# Side-chain changes in a minibinder against a bacterial YdhG-like protein

The starting design was a helical minibinder of 89 residues, modelled with its second helix lying across strands and loops of a bacterial YdhG-like domain-containing protein.

Target sequence: MHSKPKTVDDYISNFEPEVQTKLKAIREIVLEEAPKASECISYEMPTYKLRGNLVHFGAFKKHIGLYPTPGGISEFAQELAMYTGAKGSVQFPLDEDLPLDLIRRIVRFRVAQANDDTGG

Starting design: MEELLNKFEDTINRIEEGTGSLEENVYIIMIILERIKEKLEVEFPNAEEAVSLIEEVMERQKKKPKPDVEELRRLLEKLREMVEELESQ

Structure prediction before any mutation:
């Protein structure tokens, strides 16, 4: 891998075209649903913050990882059951199409959660 | 790699000290560990032992209601040793 990416554009540019297309699709969803979120690189991955961590995502060897925090996972547990995941993460296999409608609903929920968080 | 290991240590310290949200710090730990694992898989041909150790700890940690700080520190120390061995040549 090259030097550490400074921007999400730089991060995405390091991958093969098919992976870039998938990363750009997720990025577009996040930017559309959370236009006020700050976009940066943390932990060498695309990171979005709205009052606090909103979502991270990145490409790995065989999957795209989405990290919408535990709230974003638990709210959609039924629809995410078919995917490998953890309390705060889910993996979407690279050899399958991304469930873009589901990803959009997850991000939208996280934005609503972040806007309602008076303690956060 | 060194930056990720330092961030891992910083987050362990935050969990132990009770600084910030426990849930968010646990979330960050998992992200950091997945990134470290990915870098090991990509950058080092003989990193299978370290990758397996990370996977084992991640599986145990996600089943616990509270993070096991002692286990995370042992993982950190072991990873620093393994990475130093892989990088120092």
């Amino acid at each position: 891998m090259h030097s550490k990416p400074k921007t999400v554009d730089d991060y995405i540019s390091n991958f093969e075209p098919e992976v870039q297309t998938k990363l750009k699709a997720i990025r577009e969803i996040v930017l559309e649903e959370a236009p006020k979120a700050s976009e940066c690189i943390s932990y060498e991955m695309p990171t979005y913050k709205l009052r606090g961590n909103l979502v991270h995502f990145g490409a790995f060897k065989k999957h795209i990882g989405l990290y919408p925090t535990p709230g974003g996972i638990s709210e959609f547990a039924q629809e995410l059951a078919m995917y490998t995941g953890a309390k705060g993460s889910v993996q979407f296999p690279l050899d399958e199409d991304l469930p873009l409608d589901l990803i959009r609903r997850i991000v939208r929920f996280r934005v609503a959660q972040a806007n309602d968080d008076t303690g956060g | 790699m060194e930056e990720l290991l330092n961030k891992f240590e910083d987050t362990i310290n935050r969990i132990e000290e009770g600084t910030g949200s426990l849930e968010e710090n646990v979330y960050i730990i998992m992200i950091i560990l997945e990134r470290i694992k990915e870098k090991l898989e990509v950058e080092f041909p003989n990193a299978e032992e370290a990758v397996s150790l990370i996977e084992e700890v991640m599986e145990r940690q996600k089943k616990k209601p509270k993070p096991d700080v002692e286990e995370l520190r042992r993982l950190l120390e072991k990873l620093r040793e393994m990475v130093e061995e892989l990088e120092s040549q």

On helix 2, binder residues Y27 and I31 lay against target H56 and Y67, while R35 and K39 formed salt bridges with target E44. Side chains from helices 1 and 2 gathered around target Y43, and helix 3 reached target A86 through K62. All structures and effects of sequence changes came from a computer model's assessment of the interface, not from measurement. Each variant was compared with the reference, meaning the best design up to that point.

## 1. I to Y at position 31

Changing I to Y at binder position 31 was predicted to impair binding severely. In the reference, I31 sat midway along helix 2, against the rings of target Y43, H56 and Y67. With tyrosine, the binder could not be placed reliably. A bulky, rigid ring may not fit among these three side chains.

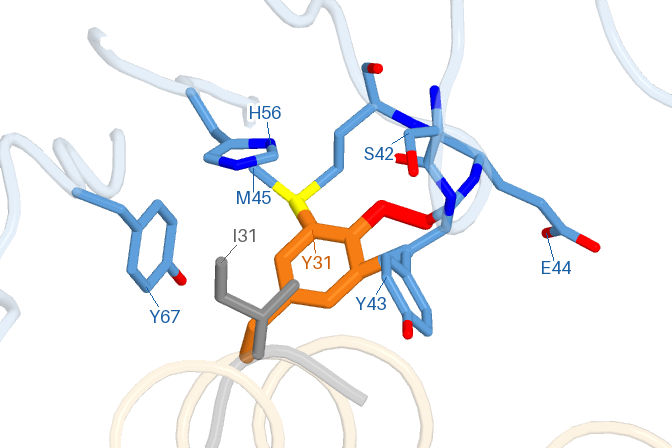
I to Y at position 31, with the old side chain in gray, the new one in orange, and target residues including Y43, H56 and Y67 in blue. Each close-up shows one of several predicted models, with close polar atoms joined by dashes; a bond that most other predictions lack is treated as absent in the text.

## 2. V to D at position 42

The variant with V to D at position 42 ranked about level with the reference and was not kept. The valine, on helix 2, had no stable contact with the target, whereas aspartate formed a salt bridge with target K61. Elsewhere, binder E34 lost its hydrogen bond to target Y67. The two effects may have cancelled, or both may have been minor.

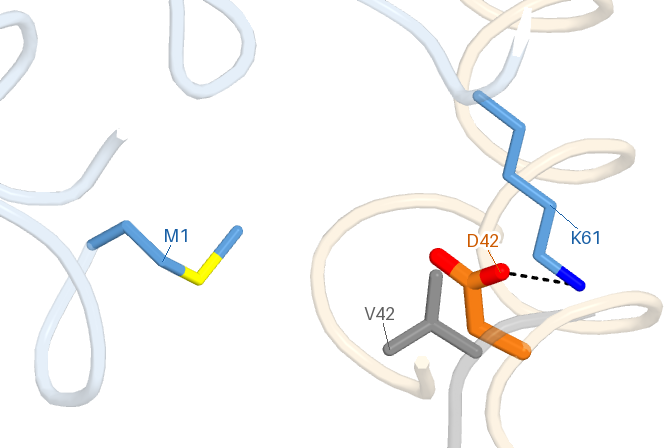
V to D at position 42, shown with target M1 and K61.

## 3. E to L at position 34

Predicted affinity was lower after the change of E to L at position 34. The glutamate, on helix 2, had rested against target F60 and Y67 and hydrogen-bonded to the latter. The leucine variant had no dependable modelled arrangement. Despite its aromatic neighbours, this site may be poorly suited to a branched, nonpolar side chain.

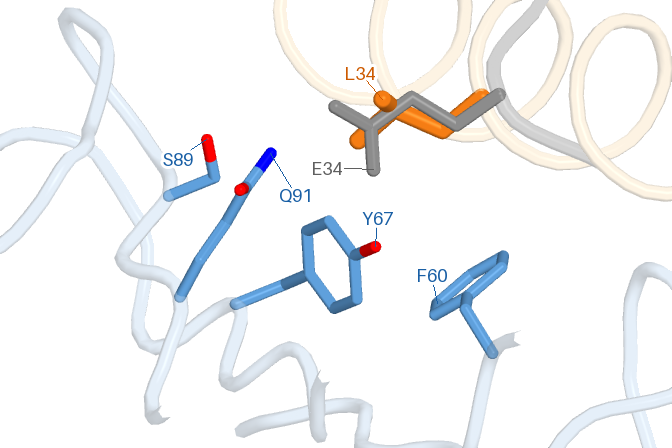
E to L at position 34, shown with target F60, Y67, S89 and Q91.

## 4. I to L at position 31

Changing I to L at position 31 left predicted affinity essentially unchanged, and isoleucine stayed. Leucine preserved the contacts with target Y43, H56 and Y67 and added M45, while binder R35 lost contact with target Y43. The site appeared to accept a differently branched aliphatic side chain of the same size.

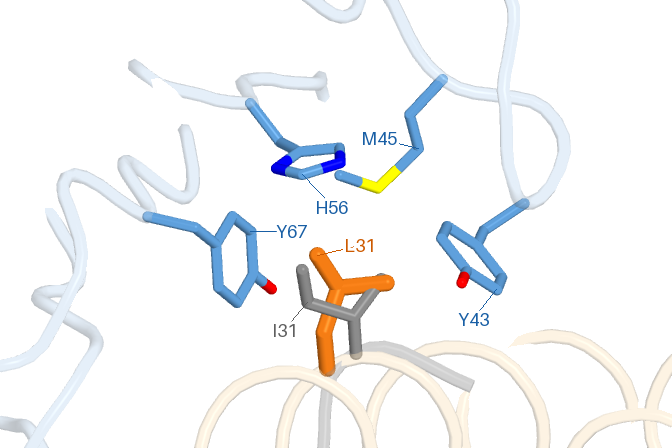
I to L at position 31, shown with target Y43, M45, H56 and Y67.

## 5. I to S at position 31

With I to S at position 31, the design ranked far lower. Its placement on the target became uncertain, so no new contacts could be assigned. Serine is small and polar, and probably could not supply the hydrophobic surface that isoleucine had presented to target Y43, H56 and Y67.

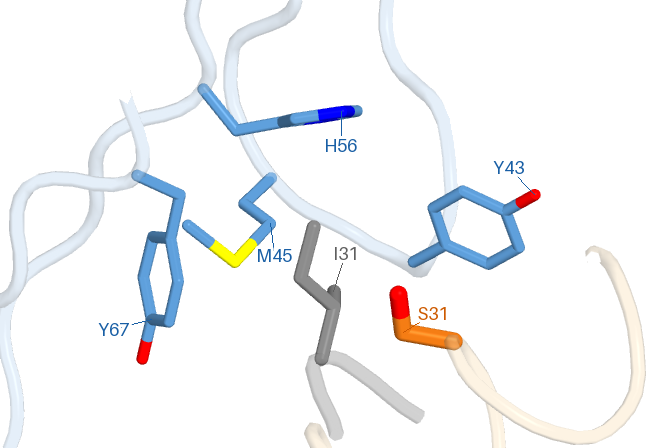
I to S at position 31, alongside target Y43, M45, H56 and Y67.

## 6. Y to H at position 27

The change of Y to H at position 27 was predicted to impair binding. From helix 2, the tyrosine had contacted target N53, H56, Y67, T69, P70 and G88, with hydrogen bonds to H56 and the backbone of Y67. The histidine variant gave no trustworthy model of the complex. Its smaller ring probably could not span the same surface and reach both polar partners.

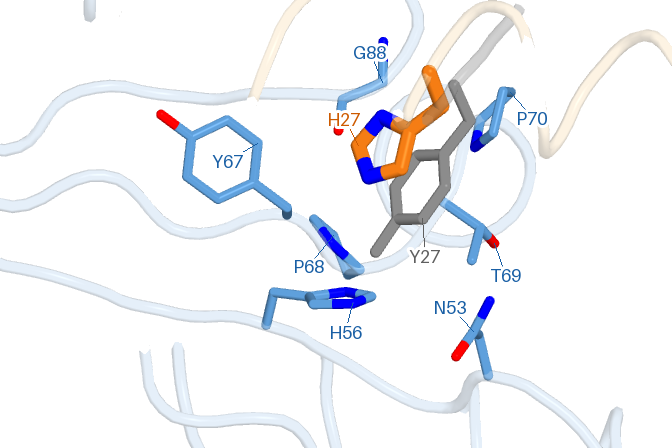
Y to H at position 27, with target residues including H56, Y67, T69 and P70.

## 7. K to E at position 62

Changing K to E at position 62 raised predicted affinity, and this variant became the reference. Lysine on helix 3 had touched only target A86. Glutamate kept that contact, added K87 and hydrogen-bonded to the K87 backbone, although binder R35 lost contact with target Y43. Unlike lysine, a carboxylate can accept a hydrogen bond from a backbone amide, and its charge may better suit a loop bearing a lysine.

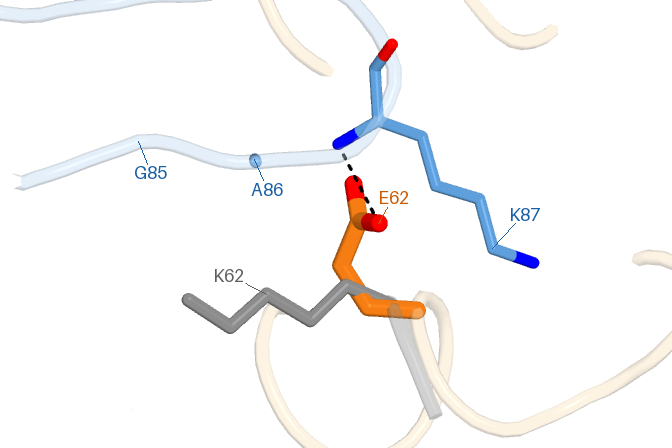
K to E at position 62, shown with target G85, A86 and K87.

## 8. I to M at position 31

The ranking hardly moved with I to M at position 31, and the change was not carried forward. Like leucine, methionine retained the contacts with target Y43, H56 and Y67 and also reached M45. Binder E38 gained a hydrogen bond to the backbone of target K61. These additions brought no clear advantage, suggesting that isoleucine already filled the site adequately.

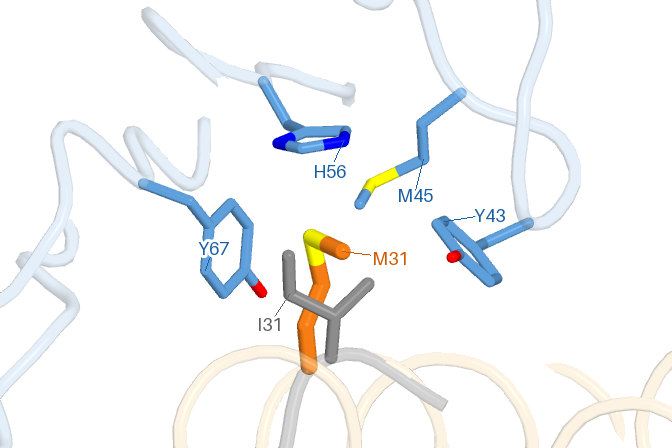
I to M at position 31, together with target Y43, M45, H56 and Y67.

## 9. K to N at position 7

The change of K to N at position 7 was predicted to improve binding, and it joined E62 in the reference. Both side chains leaned on target Y43 from helix 1, so the contacts did not explain the gain. A shorter, neutral amide might give up less flexibility than lysine when it settles against the ring.

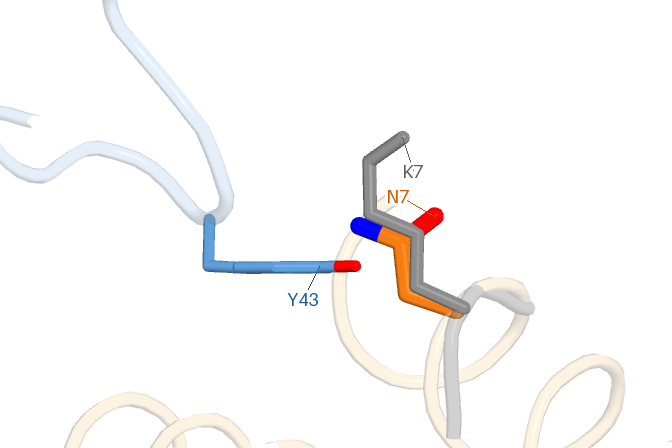
K to N at position 7, shown with target Y43.

## 10. Y to N at position 27

The variant carrying Y to N at position 27 ranked lower. In the reference, tyrosine lay against target H56, Y67, T69 and P70 and hydrogen-bonded to H56 and the Y67 backbone. Asparagine only grazed T69, P70 and G88. Although an amide can form hydrogen bonds, this one was probably too short to reach the tyrosine's partners.

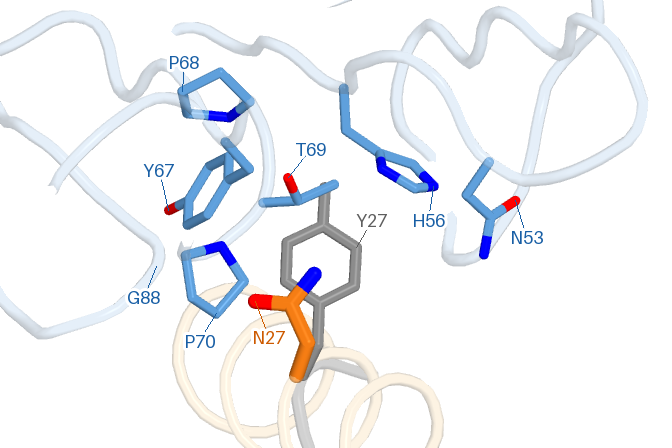
Y to N at position 27, with target residues including H56, Y67, T69, P70 and G88.

## 11. Y to Q at position 27

Predicted affinity was much lower with Y to Q at position 27. Glutamine kept the hydrogen bond to the backbone of target Y67 and still touched Y67 and T69, but it lost H56 and P70. Nearby, binder E23 gained a hydrogen bond to the backbone of target G71, and binder E24 lost one to target N53. Reaching the backbone was apparently no substitute for the whole tyrosine, though the contacts did not show why glutamine fared worse than asparagine.

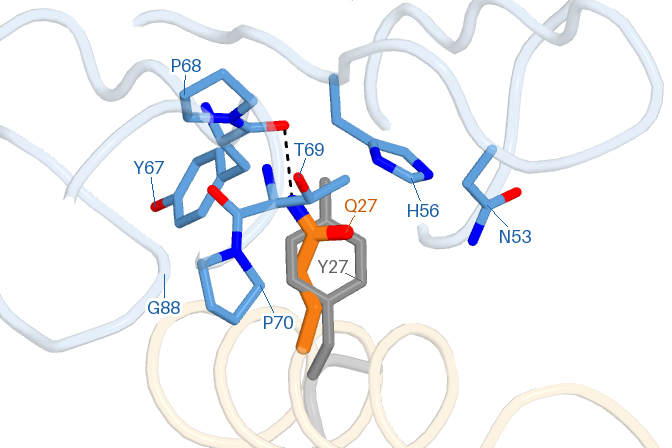
Y to Q at position 27, with target residues including N53, H56, Y67, T69 and P70.

## 12. R to Y at position 14

Changing R to Y at position 14 had no clear effect on predicted binding, so arginine was retained. Neither side chain made a lasting contact with the target from this helix 1 position, which probably explains why removing a charge and adding a ring mattered so little.

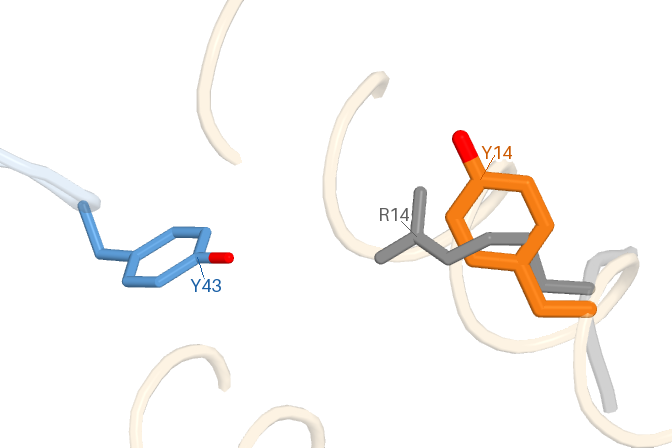
R to Y at position 14, shown with target Y43.

## 13. E to S at position 62

The design ranked far lower after the change of E to S at position 62. Glutamate had contacted target A86 and K87, with hydrogen bonding that involved both its own backbone and that of K87. Serine held no persistent contact, and a new one between binder Y27 and target N53 did not compensate. Alongside the lysine result, this suggested that the loop favored both reach and negative charge.

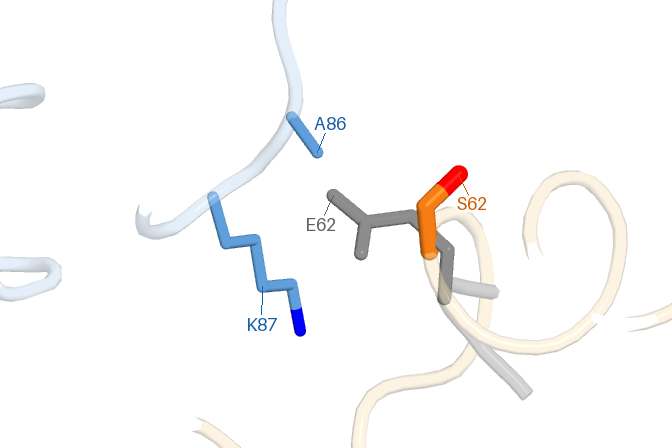
E to S at position 62, shown with target A86 and K87.

## 14. R to V at position 35

With R to V at position 35, the design ranked higher and became the reference. Arginine on helix 2 had formed a salt bridge with target E44 and lain against M45 and F60. Valine kept only the M45 contact, while binder E38 gained one with target K61. A compact hydrophobic group may suit methionine and let the helix settle better. The lost salt bridge may have been worth little, since charged groups must shed water to pair.

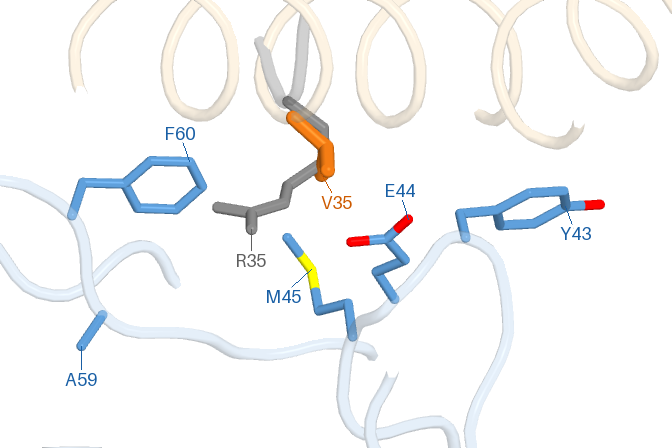
R to V at position 35, with target residues including E44, M45 and F60.

## 15. E to S at position 34

Predicted affinity was higher with E to S at position 34, and the change was carried forward. In this reference, glutamate touched only target F60 and no longer hydrogen-bonded to Y67. Serine also touched F60, so the contacts left the gain unexplained. Given the earlier leucine result, a small polar residue may avoid both excess bulk and a charge beside the aromatic ring.

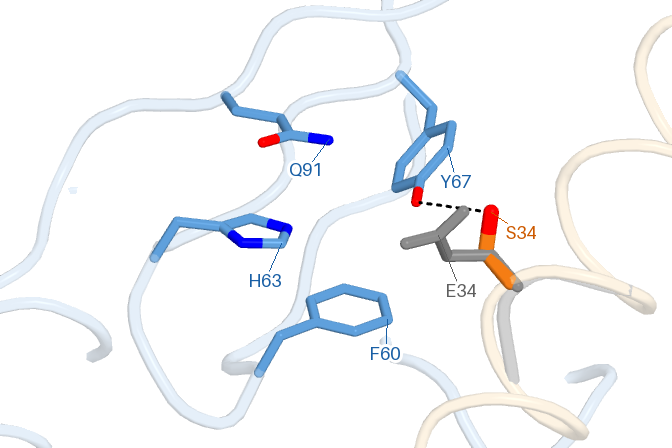
E to S at position 34, shown with target F60, H63, Y67 and Q91.

## 16. L to V at position 4

Changing L to V at position 4 was predicted to impair binding greatly, and leucine was kept. From helix 1, leucine had rested on target Y43 and E44, whereas valine merely brushed E44. Binder I31 also lost its contact with Y43. The shorter side chain probably loosened the hydrophobic cluster that the two helices formed around this target tyrosine.

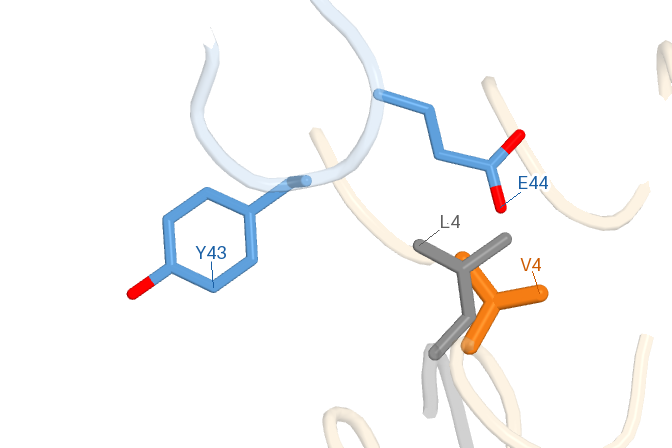
L to V at position 4, shown with target Y43 and E44.

## The final design and what the predictions favor

The best design was variant 15, which ranked far higher than the start and had a confidently predicted interface. It combined K to N at position 7, E to S at position 34, R to V at position 35 and K to E at position 62.

Final design: MEELLNNFEDTINRIEEGTGSLEENVYIIMIILSVIKEKLEVEFPNAEEAVSLIEEVMERQEKKPKPDVEELRRLLEKLREMVEELESQ

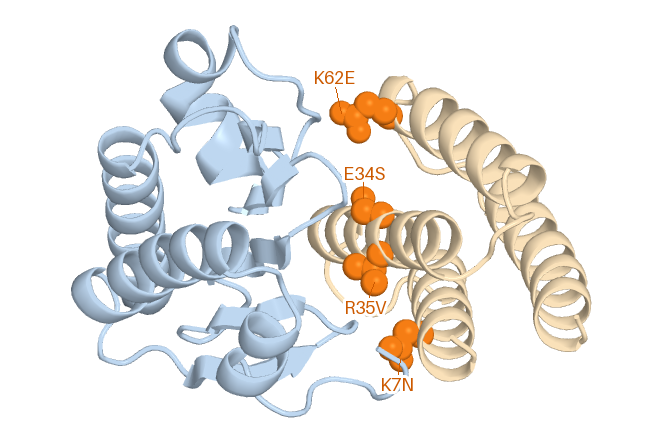
The whole final complex, with the target in pale blue, the binder in pale orange and the side chains that differ from the start as orange spheres.

Against this target, the predictions favor an interface carried by binder positions 4, 27, 31 and 62. Position 27 prefers tyrosine, which combines a broad ring with hydrogen bonds to target H56 and the Y67 backbone. Position 31 needs a medium-sized hydrophobic residue (I, L or M) among target Y43, H56 and Y67. Leucine at position 4 reaches target Y43, and glutamate at position 62 engages the target loop at K87.

Around these anchors, the predictions favor compact, neutral residues over the original long, charged ones: asparagine at 7, serine at 34 and valine at 35. Extra contacts or salt bridges alone do not ensure a higher ranking. The choices to avoid are tyrosine or serine at 31, smaller polar residues at 27, valine at 4, leucine at 34, and serine or lysine at 62.